User: The target is a Cyanovirin-N domain-containing protein from Pleosporaceae.

Target sequence: MHLPTPISTLLLLATSTLAYDSISFTTWNCTDCSPVPGTFCSVNTRSQLPPNLCIPMWNGSTYIRTFDATIPSCQVNLYLEDDCTGAAEVHRENGGRCETKGPTNSFQITC

Starting antibody Fv, numbered sequentially along each chain: VH: EVQLQQSGPELEKPGASVKISCKASGYTFTSYAMNWVKQSNGKSLEWIGNIFPRSNYISYNQKFKGRATLTVDKSSSTAYMQLKSLTSEDSAVYYCARLNFYIDALDYWGQGTTLTVSS VL: DIQMTQSPASLSASVGETVTITCRASKNIYNNLAWYQQKQGKSPQLLVYNAYNLSEGVPSRFSGSGSGTQFSLKINSLQPEDFGSYYCQHNDLFSSTFGGGTKLEIK

Modelled complex:
Amino acid sequence: MHLPTPISTLLLLATSTLAYDSISFTTWNCTDCSPVPGTFCSVNTRSQLPPNLCIPMWNGSTYIRTFDATIPSCQVNLYLEDDCTGAAEVHRENGGRCETKGPTNSFQITC
Amino acid sequence: EVQLQQSGPELEKPGASVKISCKASGYTFTSYAMNWVKQSNGKSLEWIGNIFPRSNYISYNQKFKGRATLTVDKSSSTAYMQLKSLTSEDSAVYYCARLNFYIDALDYWGQGTTLTVSS
Amino acid sequence: DIQMTQSPASLSASVGETVTITCRASKNIYNNLAWYQQKQGKSPQLLVYNAYNLSEGVPSRFSGSGSGTQFSLKINSLQPEDFGSYYCQHNDLFSSTFGGGTKLEIK
């Protein structure tokens, strides 16, 4: 009997962003997410984020923008611990408005 | 001292598979992502993918999806990249490189593993 | 997908000259761009991160600049040890793109 279609192509498609709901964010170490001439602003972009996956992130930035939520219930959960334990600092999409954030050593998307 | 020590050179025939290792030392292995990069003809750098050792979450360059497989062994602090169905186009130097999340850059690189695929 | 276009592909210069290598991103990447130096027969090494921050131990004759989509690496007063290949790179945690590289050769 012939085996089912090769898994390689389907696995590639299944691991793409088409398979899950998500949200994007950027973190900024410059005030109000606004670079000032003569200063340096570190910006980290996090997009195509799989939900329900704890990701370590050593981030001392104090500002965050959230955007491109695929459904309204998606949120970014930031944690002081590096294993997504403890209380979450929650950020929900607000059209990319710059918000302050606390120290972060891990994050997880939930929708 | 952060070090990434890769396995030695490989010589393979078309259609075979190869598995390259990258042993990390000098840092907490599960706290950084491990990336794999191909260098063709001593010039072009192509990102193959990365793996987060704590979760085993993997992101692949679309070009390598289905042929490359990234794994880790946390107990030995070792990352692996397997490449199957080899062709002469796979002849290259392969690097592992550590992603530093604070700066979003590859701050330490392995010494490289040369793969030669010839009939 | 983000594409990185690096120019020139090769460059000849003499010791003591000043050179500039450019990199263009296909979309806004803010200042999230790294530069790597690769000497003949060696692994790449991080040179610049965040477009302008020199990695530890990098001489001050190197400088990075740019933001958004246009970036440059400048090398003042070239030294013999600066010849080799240079690559720009953007990484967003789950994907990465390198520029095509610039080979810097002695004239």
């Amino acid at each position: 009997m012939h085996l089912p279609t090769p898994i390689s192509t389907l696995l590639l498609l299944a691991t793409s962003t088409l398979a899950y709901d998500s949200i994007s964010f950027t973190t900024w170490n410059c005030t109000d997410c606004s670079p000032v001439p003569g200063t340096f602003c570190s910006v980290n972009t996090r997009s195509q984020l799989p939900p329900n996956l704890c990701i370590p992130m050593w981030n001392g930035s104090t500002y965050i923008r959230t955007f491109d939520a695929t459904i309204p219930s998606c949120q970014v959960n930031l944690y002081l611990e590096d294993d997504c334990t403890g209380a979450a600092e929650v950020h929900r999409e607000n059209g990319g408005r710059c918000e302050t954030k606390g120290p972060t050593n891990s994050f997880q998307i939930t929708c | 001292e952060v070090q990434l020590q890769q396995s030695g050179p490989e010589l393979e025939k078309p259609g075979a598979s190869v598995k390259i290792s990258c042993k990390a030392s000098g840092y907490t292995f599960t706290s950084y992502a491990m990336n794999w990069v191909k260098q063709s003809n001593g010039k072009s750098l192509e990102w193959i993918g990365n793996i987060f050792p704590r979760s085993n979450y993997i992101s692949y360059n679309q070009k390598f999806k289905g042929r490359a497989t990234l794994t880790v062994d946390k107990s030995s602090s070792t990352a692996y990249m397997q490449l199957k169905s080899l062709t002469s186009e796979d002849s290259a130097v392969y690097y592992c490189a550590r992603l530093n999340f604070y700066i979003d850059a590859l701050d330490y690189w392995g010494q490289g593993t040369t793969l030669t695929v010839s009939s | 997908d983000i594409q990185m276009t690096q120019s020139p592909a090769s460059l000849s210069a003499s010791v003591g000259e000043t050179v500039t290598i450019t990199c263009r991103a296909s979309k806004n990447i803010y200042n999230n761009l790294a530069w790597y130096q690769q000497k003949q027969g060696k692994s790449p090494q991080l040179l610049v991160y965040n477009a302008y921050n020199l990695s530890e131990g990098v001489p001050s004759r190197f400088s990075g600049s740019g933001s958004g989509t246009q970036f440059s690496l400048k090398i003042n007063s070239l030294q013999p040890e600066d010849f080799g290949s240079y690559y720009c790179q953007h990484n967003d945690l789950f994907s990465s793109t390198f520029g095509g590289g610039t080979k810097l050769e002695i004239k």

Advisor: All structures here are computed, and each verdict on binding is a prediction from a modelled interface rather than a measurement.

User: Heavy-chain Arg54 in CDR-H2 forms a salt bridge with target Asp82. Is R54D predicted to be beneficial, detrimental or neutral?

Advisor: Detrimental, so the start remains the working design. The variant has no reliable placement on the target. Reversing the charge probably turns attraction to Asp82 into repulsion.

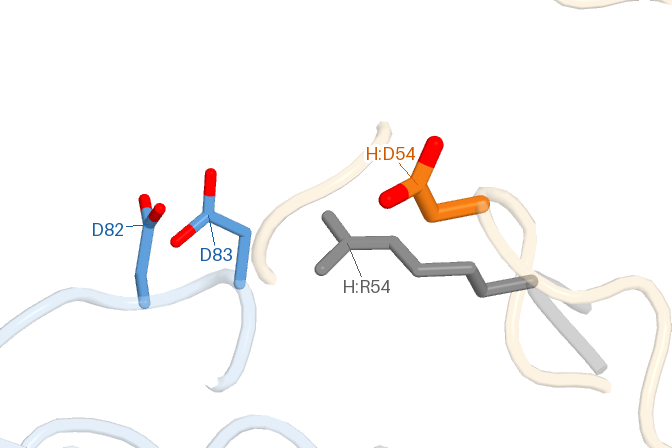
Heavy-chain R54D near target Asp82 and Asp83, with the old side chain gray, the new one orange and target residues blue. These views use one predicted model apiece and draw its polar contacts as dashes; the description keeps to bonds found in a majority of the models.

User: Heavy-chain Asp104 in CDR-H3 hydrogen-bonds to target Asn44 and pairs with Arg46. Light-chain Tyr30 rests on target Trp28 and Val43, and light-chain Tyr52 on target Phe40. Do heavy-chain D104S and light-chain Y30L and Y52N together strengthen predicted binding?

Advisor: No, it gets far weaker, and no convincing complex emerges. Removing a charge and both rings may strip away too much, but no single swap can be blamed.

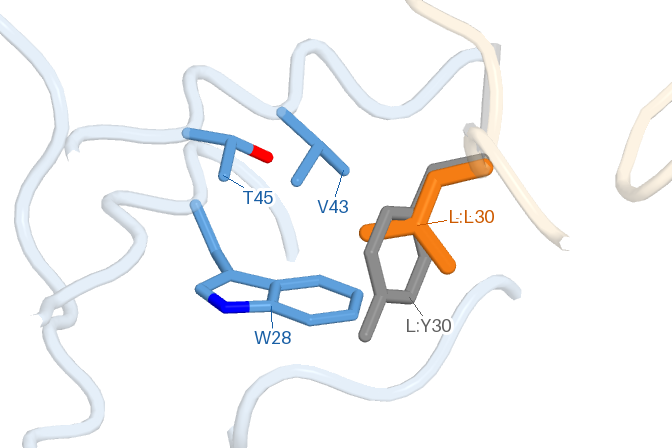
Light-chain Y30L, laid onto the earlier pose, near target Trp28, Val43 and Thr45.

User: Heavy-chain Ser31 in CDR-H1 just grazes target Trp58. With S31L, is predicted binding increased, decreased or unchanged?

Advisor: Greatly increased, and this becomes the working design. Leucine lies against target Pro56 and Asp82. Its longer, nonpolar side chain likely covers surface that serine cannot reach.

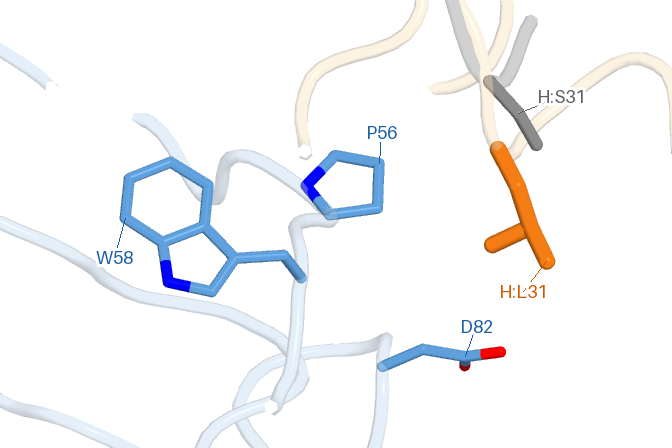
Heavy-chain S31L with target Pro56, Trp58 and Asp82.

User: Light-chain Asn50 in CDR-L2 brushes target Ser42. Tell me if N50A compromises predicted binding.

Advisor: Yes, it does, so asparagine stays. Alanine makes no lasting contact. The amide may suit this polar spot, though so faint a contact explains little.

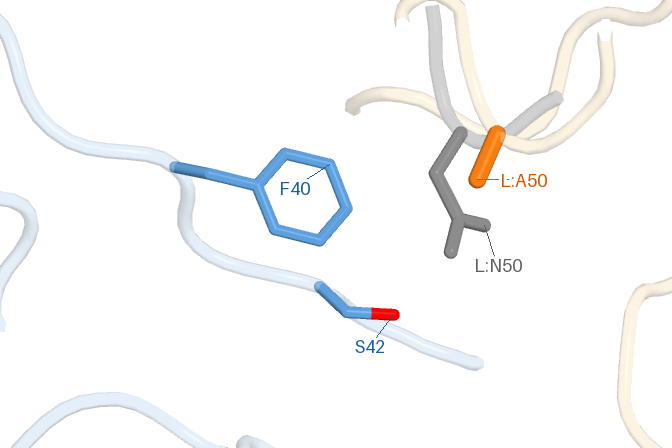
Light-chain N50A with target Phe40 and Ser42.

User: Heavy-chain Phe52 in CDR-H2 now only skims target Ile55. Which label does the prediction give F52I?

Advisor: Detrimental, and the swap is dropped. Isoleucine skims Ile55 too, but heavy-chain Leu31 leaves target Pro56, heavy-chain Arg54 loses its hydrogen bond to the target Asp82 backbone, and light-chain Phe94 leaves target Leu53. The ring may help position its neighbours.

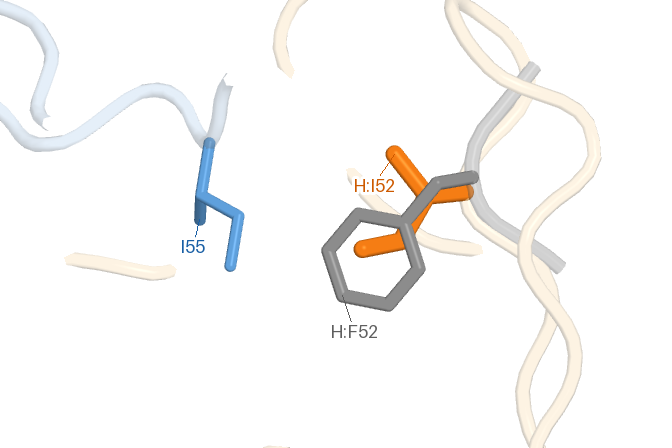
Heavy-chain F52I beside target Ile55.

User: Heavy-chain Leu31 lies against target Pro56 and Asp82. Is L31V expected to strengthen the hold?

Advisor: No, it is expected to be far weaker, so leucine stays. Valine touches target Trp58 instead. Like serine, it seems too short for Pro56 and Asp82, suggesting that being nonpolar is not enough.

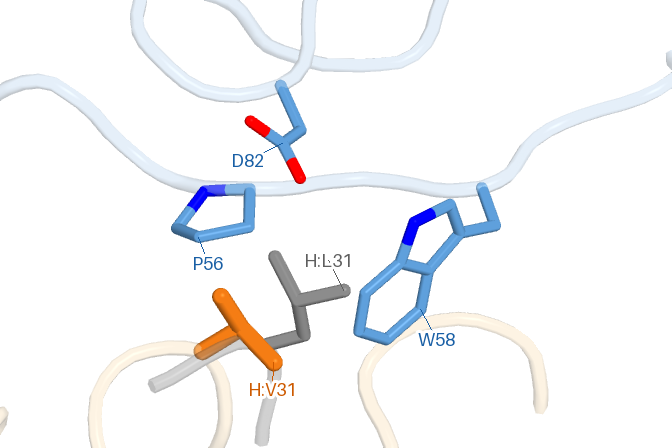
Heavy-chain L31V with target Pro56, Trp58 and Asp82.

User: Back to light-chain Asn50, which brushes target Ser42. How would you classify predicted binding with N50Y?

Advisor: Sharply decreased, so it is not kept. Tyrosine meets target Phe40 and hydrogen-bonds to Asn44, but the binder shifts. Heavy-chain Arg54 loses its salt bridge to target Asp82, heavy-chain Tyr102 its backbone bond to target Asn44, and light-chain Asn31 its packing against target Val43. The ring probably fits only by displacing the interface.

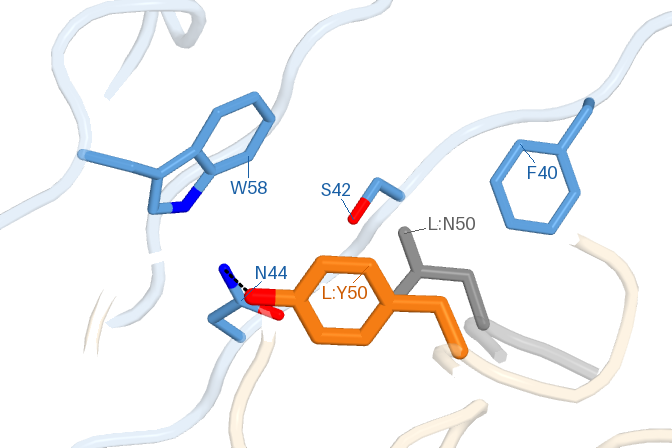
Light-chain N50Y with target Phe40, Ser42, Asn44 and Trp58.

User: In the heavy chain, Ser55 grazes target Leu53, Tyr57 covers target Pro50 and Leu53, and Asp104 bonds with target Asn44 and Arg46. Do S55K, Y57M and D104E compromise modelled binding?

Advisor: Yes, severely, and none is kept. The binder's placement becomes uncertain. Glutamate preserves the charge, but its extra length cannot be judged apart from the added lysine and the lost ring.

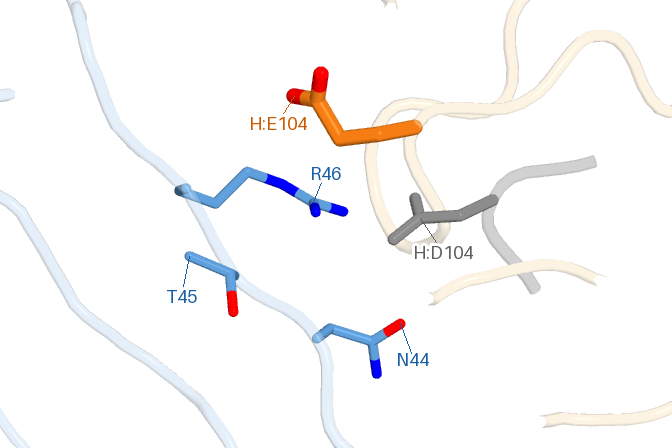
Heavy-chain D104E with target Asn44, Thr45 and Arg46.

User: Heavy-chain Tyr57 covers target Pro50 and Leu53. Heavy-chain Phe101 touches target Pro56 and bonds through its backbone to Arg46, while light-chain Leu93 contacts target Arg46 and Ile55. What is the predicted label for heavy-chain Y57N and F101I with light-chain L93I?

Advisor: Strongly detrimental, so all are discarded. No dependable complex forms in the model. Losing the rings may undo nonpolar packing, though the swaps cannot be separated.

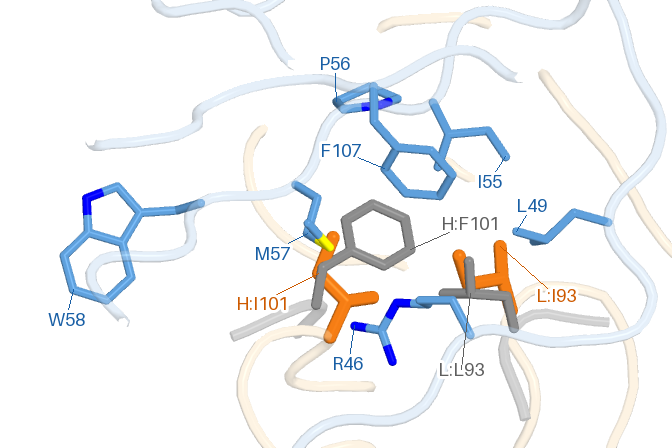
Heavy-chain F101I and light-chain L93I with target Arg46, Leu49, Ile55, Pro56 and Phe107.

User: Does heavy-chain Y57W alone, over target Pro50 and Leu53, strengthen predicted binding?

Advisor: No, it gets weaker, and tyrosine stays. Tryptophan covers the same residues, but heavy-chain Arg54 loses its salt bridge to target Asp82. The larger ring may nudge the loop they share.

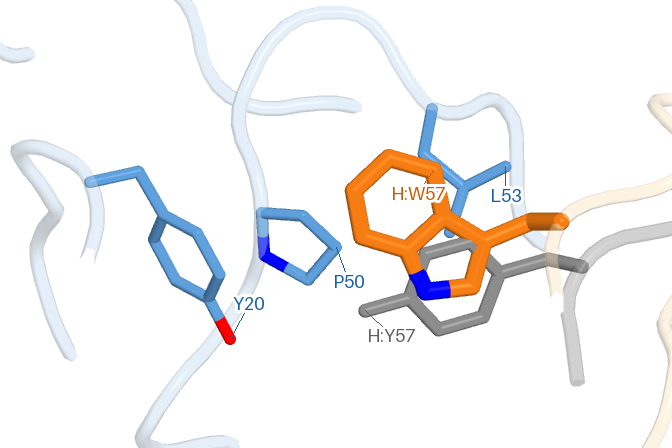
Heavy-chain Y57W with target Tyr20, Pro50 and Leu53.

User: Light-chain Leu93 in CDR-L3 contacts target Arg46 and Ile55. Does L93W leave computed binding increased, decreased or unchanged?

Advisor: Greatly decreased, so leucine remains. Tryptophan also reaches target Leu49 and Phe107, yet heavy-chain Arg54 loses its salt bridge and heavy-chain Tyr102 its backbone bond to target Asn44. Bulk here probably pries other contacts apart.

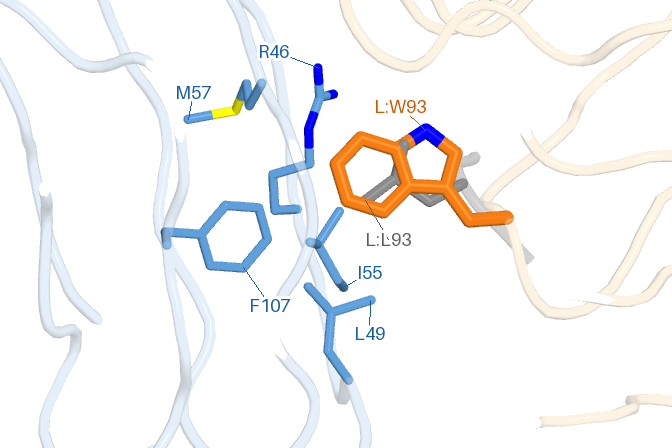
Light-chain L93W with target Arg46, Leu49, Ile55 and Phe107.

User: Heavy-chain Tyr57 covers target Pro50 and Leu53. Light-chain Tyr30 now rests on target Thr26 and Val43, and light-chain Asn53 grazes target Ser42. Do heavy-chain Y57F and light-chain Y30A and N53H compromise predicted binding?

Advisor: Yes, and the working design stands. Phenylalanine keeps tyrosine's contacts, but neither alanine nor histidine steadily touches the target. Heavy-chain Arg54 loses its salt bridge, and light-chain Asn31 its packing against target Val43. Removing the light-chain Tyr30 ring is a plausible cause, though it is not isolated.

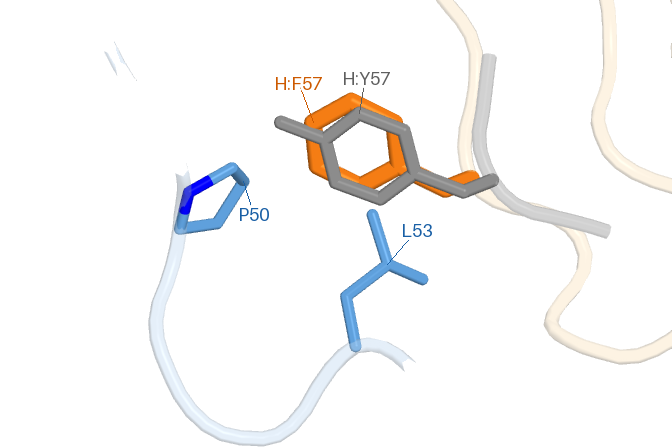
Heavy-chain Y57F with target Pro50 and Leu53.

User: Heavy-chain Ile103 brushes target Asn44, light-chain Asn32 skims target Val43 and Thr45, and light-chain Tyr52 rests on target Phe40. Are heavy-chain I103L and light-chain N32E and Y52H predicted to be beneficial, detrimental or neutral?

Advisor: Beneficial, and all three enter the working design. Glutamate lies along target Val43, Asn44 and Thr45, hydrogen-bonding to the backbone and side chain of Thr45. Histidine keeps the Phe40 contact, leucine has no steady partner, and light-chain Asn31 stops packing against Val43. Glutamate's reach may help, but the gain belongs to the set.

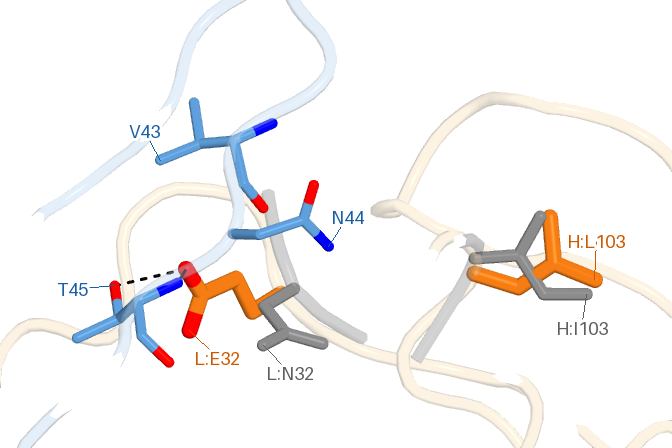
Light-chain N32E and heavy-chain I103L with target Val43, Asn44 and Thr45.

User: Light-chain Glu32 in CDR-L1 now runs along target Val43 to Thr45. Does E32I strengthen the modelled hold?

Advisor: No, it becomes far weaker, so glutamate stays. Isoleucine touches only Thr45 and cannot make glutamate's hydrogen bonds. A bond gained from light-chain Asn31 to the target Val43 backbone does not compensate. This exposed strand seems to favor a long hydrogen-bond acceptor.

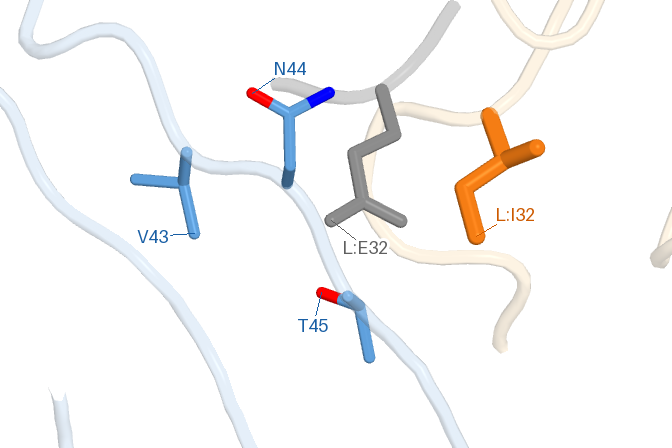
Light-chain E32I with target Val43, Asn44 and Thr45.

User: Light-chain Phe94 in CDR-L3 sits against target Leu49, Pro50 and Leu53. Classify the predicted effect of F94R on binding.

Advisor: Increased, and it joins the working design. Arginine lies against target Tyr20 and hydrogen-bonds to it, and the binder shifts. Heavy-chain Tyr102 gains a backbone bond to target Arg46 and contact with Asn59. Heavy-chain Asp104 gives up its bonds to target Asn44 and Arg46 and simply leans on Arg46, while heavy-chain Phe52 leaves target Ile55. The gain may reflect the whole rearrangement as much as arginine's reach.

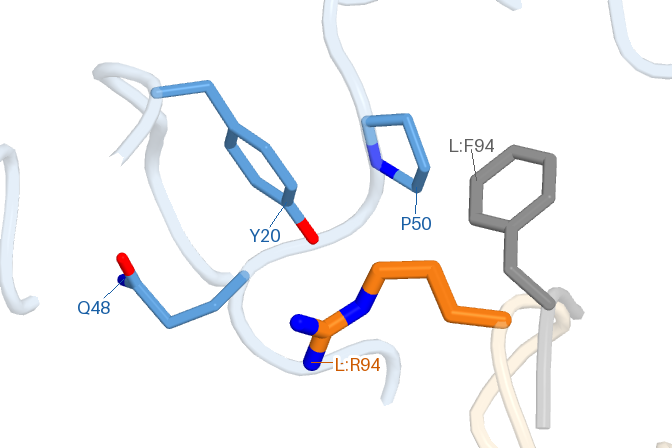
Light-chain F94R, with the old binder laid onto the new pose, near target Tyr20, Gln48 and Pro50.

User: Light-chain Asn31 in CDR-L1 hydrogen-bonds to target Thr45 and the Val43 backbone. Tell me if N31Y compromises predicted binding.

Advisor: Yes, so asparagine is retained. Tyrosine rests on target Trp28 and Val43 without those bonds. Light-chain Asn50 gains contact with Val43, but heavy-chain Leu31 leaves target Asp82. The added packing apparently cannot replace the amide's hydrogen bonds.

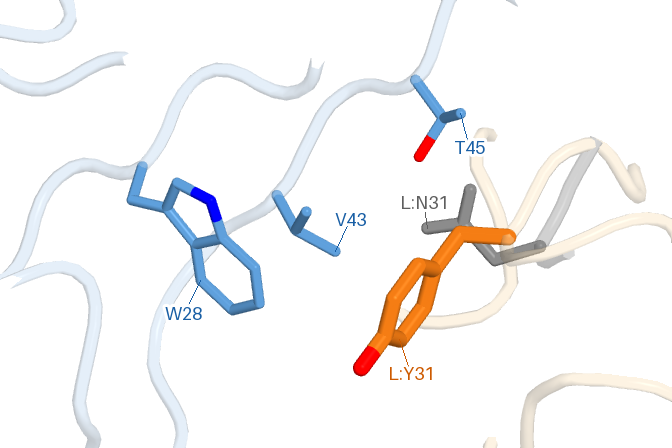
Light-chain N31Y with target Trp28, Val43 and Thr45.

User: Light-chain Asn50 now touches and hydrogen-bonds to target Asn44. Which predicted label fits N50Q?

Advisor: Neutral, and the working design keeps asparagine. Glutamine still touches Asn44 but bonds to the target Thr45 backbone. Heavy-chain Asp104 regains its salt bridge to target Arg46 and light-chain Glu32 gains packing against target Ser47, while heavy-chain Tyr102 loses its backbone bond to Arg46. These changes seem to cancel. Either amide appears to suit this spot, where alanine and tyrosine fared worse in an earlier design.

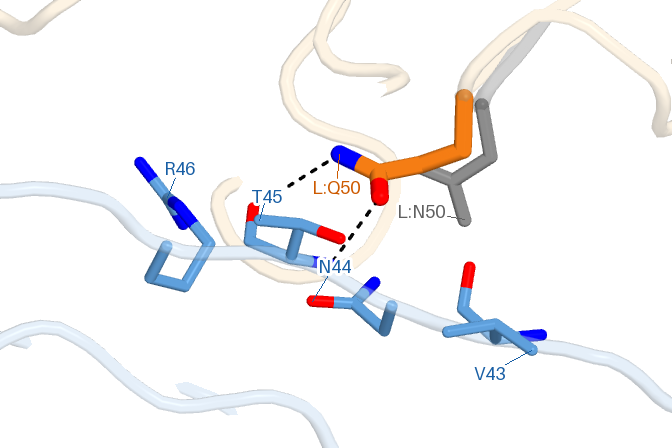
Light-chain N50Q with target Val43, Asn44, Thr45 and Arg46.

User: Which design is best overall, and what does this target want?

Advisor: The best carries heavy-chain S31L and I103L with light-chain N32E, Y52H and F94R. It is predicted to bind far better than the start, with a confidently modelled interface.

Final sequences: VH: EVQLQQSGPELEKPGASVKISCKASGYTFTLYAMNWVKQSNGKSLEWIGNIFPRSNYISYNQKFKGRATLTVDKSSSTAYMQLKSLTSEDSAVYYCARLNFYLDALDYWGQGTTLTVSS VL: DIQMTQSPASLSASVGETVTITCRASKNIYNELAWYQQKQGKSPQLLVYNAHNLSEGVPSRFSGSGSGTQFSLKINSLQPEDFGSYYCQHNDLRSSTFGGGTKLEIK

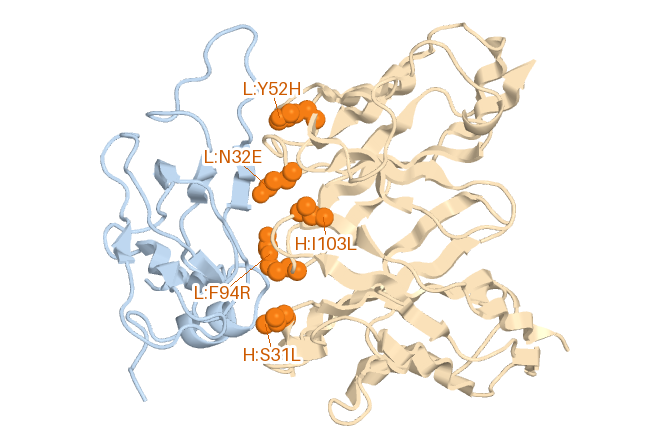
The whole final complex, with the target pale blue, the binder pale orange and side chains that differ from the start as orange spheres.

The predictions favor polar partners along the target's Val43 to Ser47 strand. Light-chain Asn31 bonds to target Val43 and Thr45, light-chain Glu32 now bonds to target Ser47, and an amide at light-chain 50 meets target Asn44. Heavy-chain Phe101 and Tyr102 hold target Arg46 through backbone bonds.

Over the target's nonpolar loop, they favor side chains of fitting size: heavy-chain Leu31 on target Pro56, heavy-chain Phe52 and Tyr57 on target Leu53, and light-chain Leu93 on target Leu49 and Ile55. Arginine is favored both at heavy-chain 54, pairing with target Asp82, and at light-chain 94, reaching target Tyr20.

The predictions argue against a negative charge facing target Asp82, a short side chain at heavy-chain 31, and trading the light-chain hydrogen bonds at 31 and 32 for packing. They also disfavor larger rings at heavy-chain 57 and light-chain 50 and 93, where extra bulk comes with lost bonds elsewhere.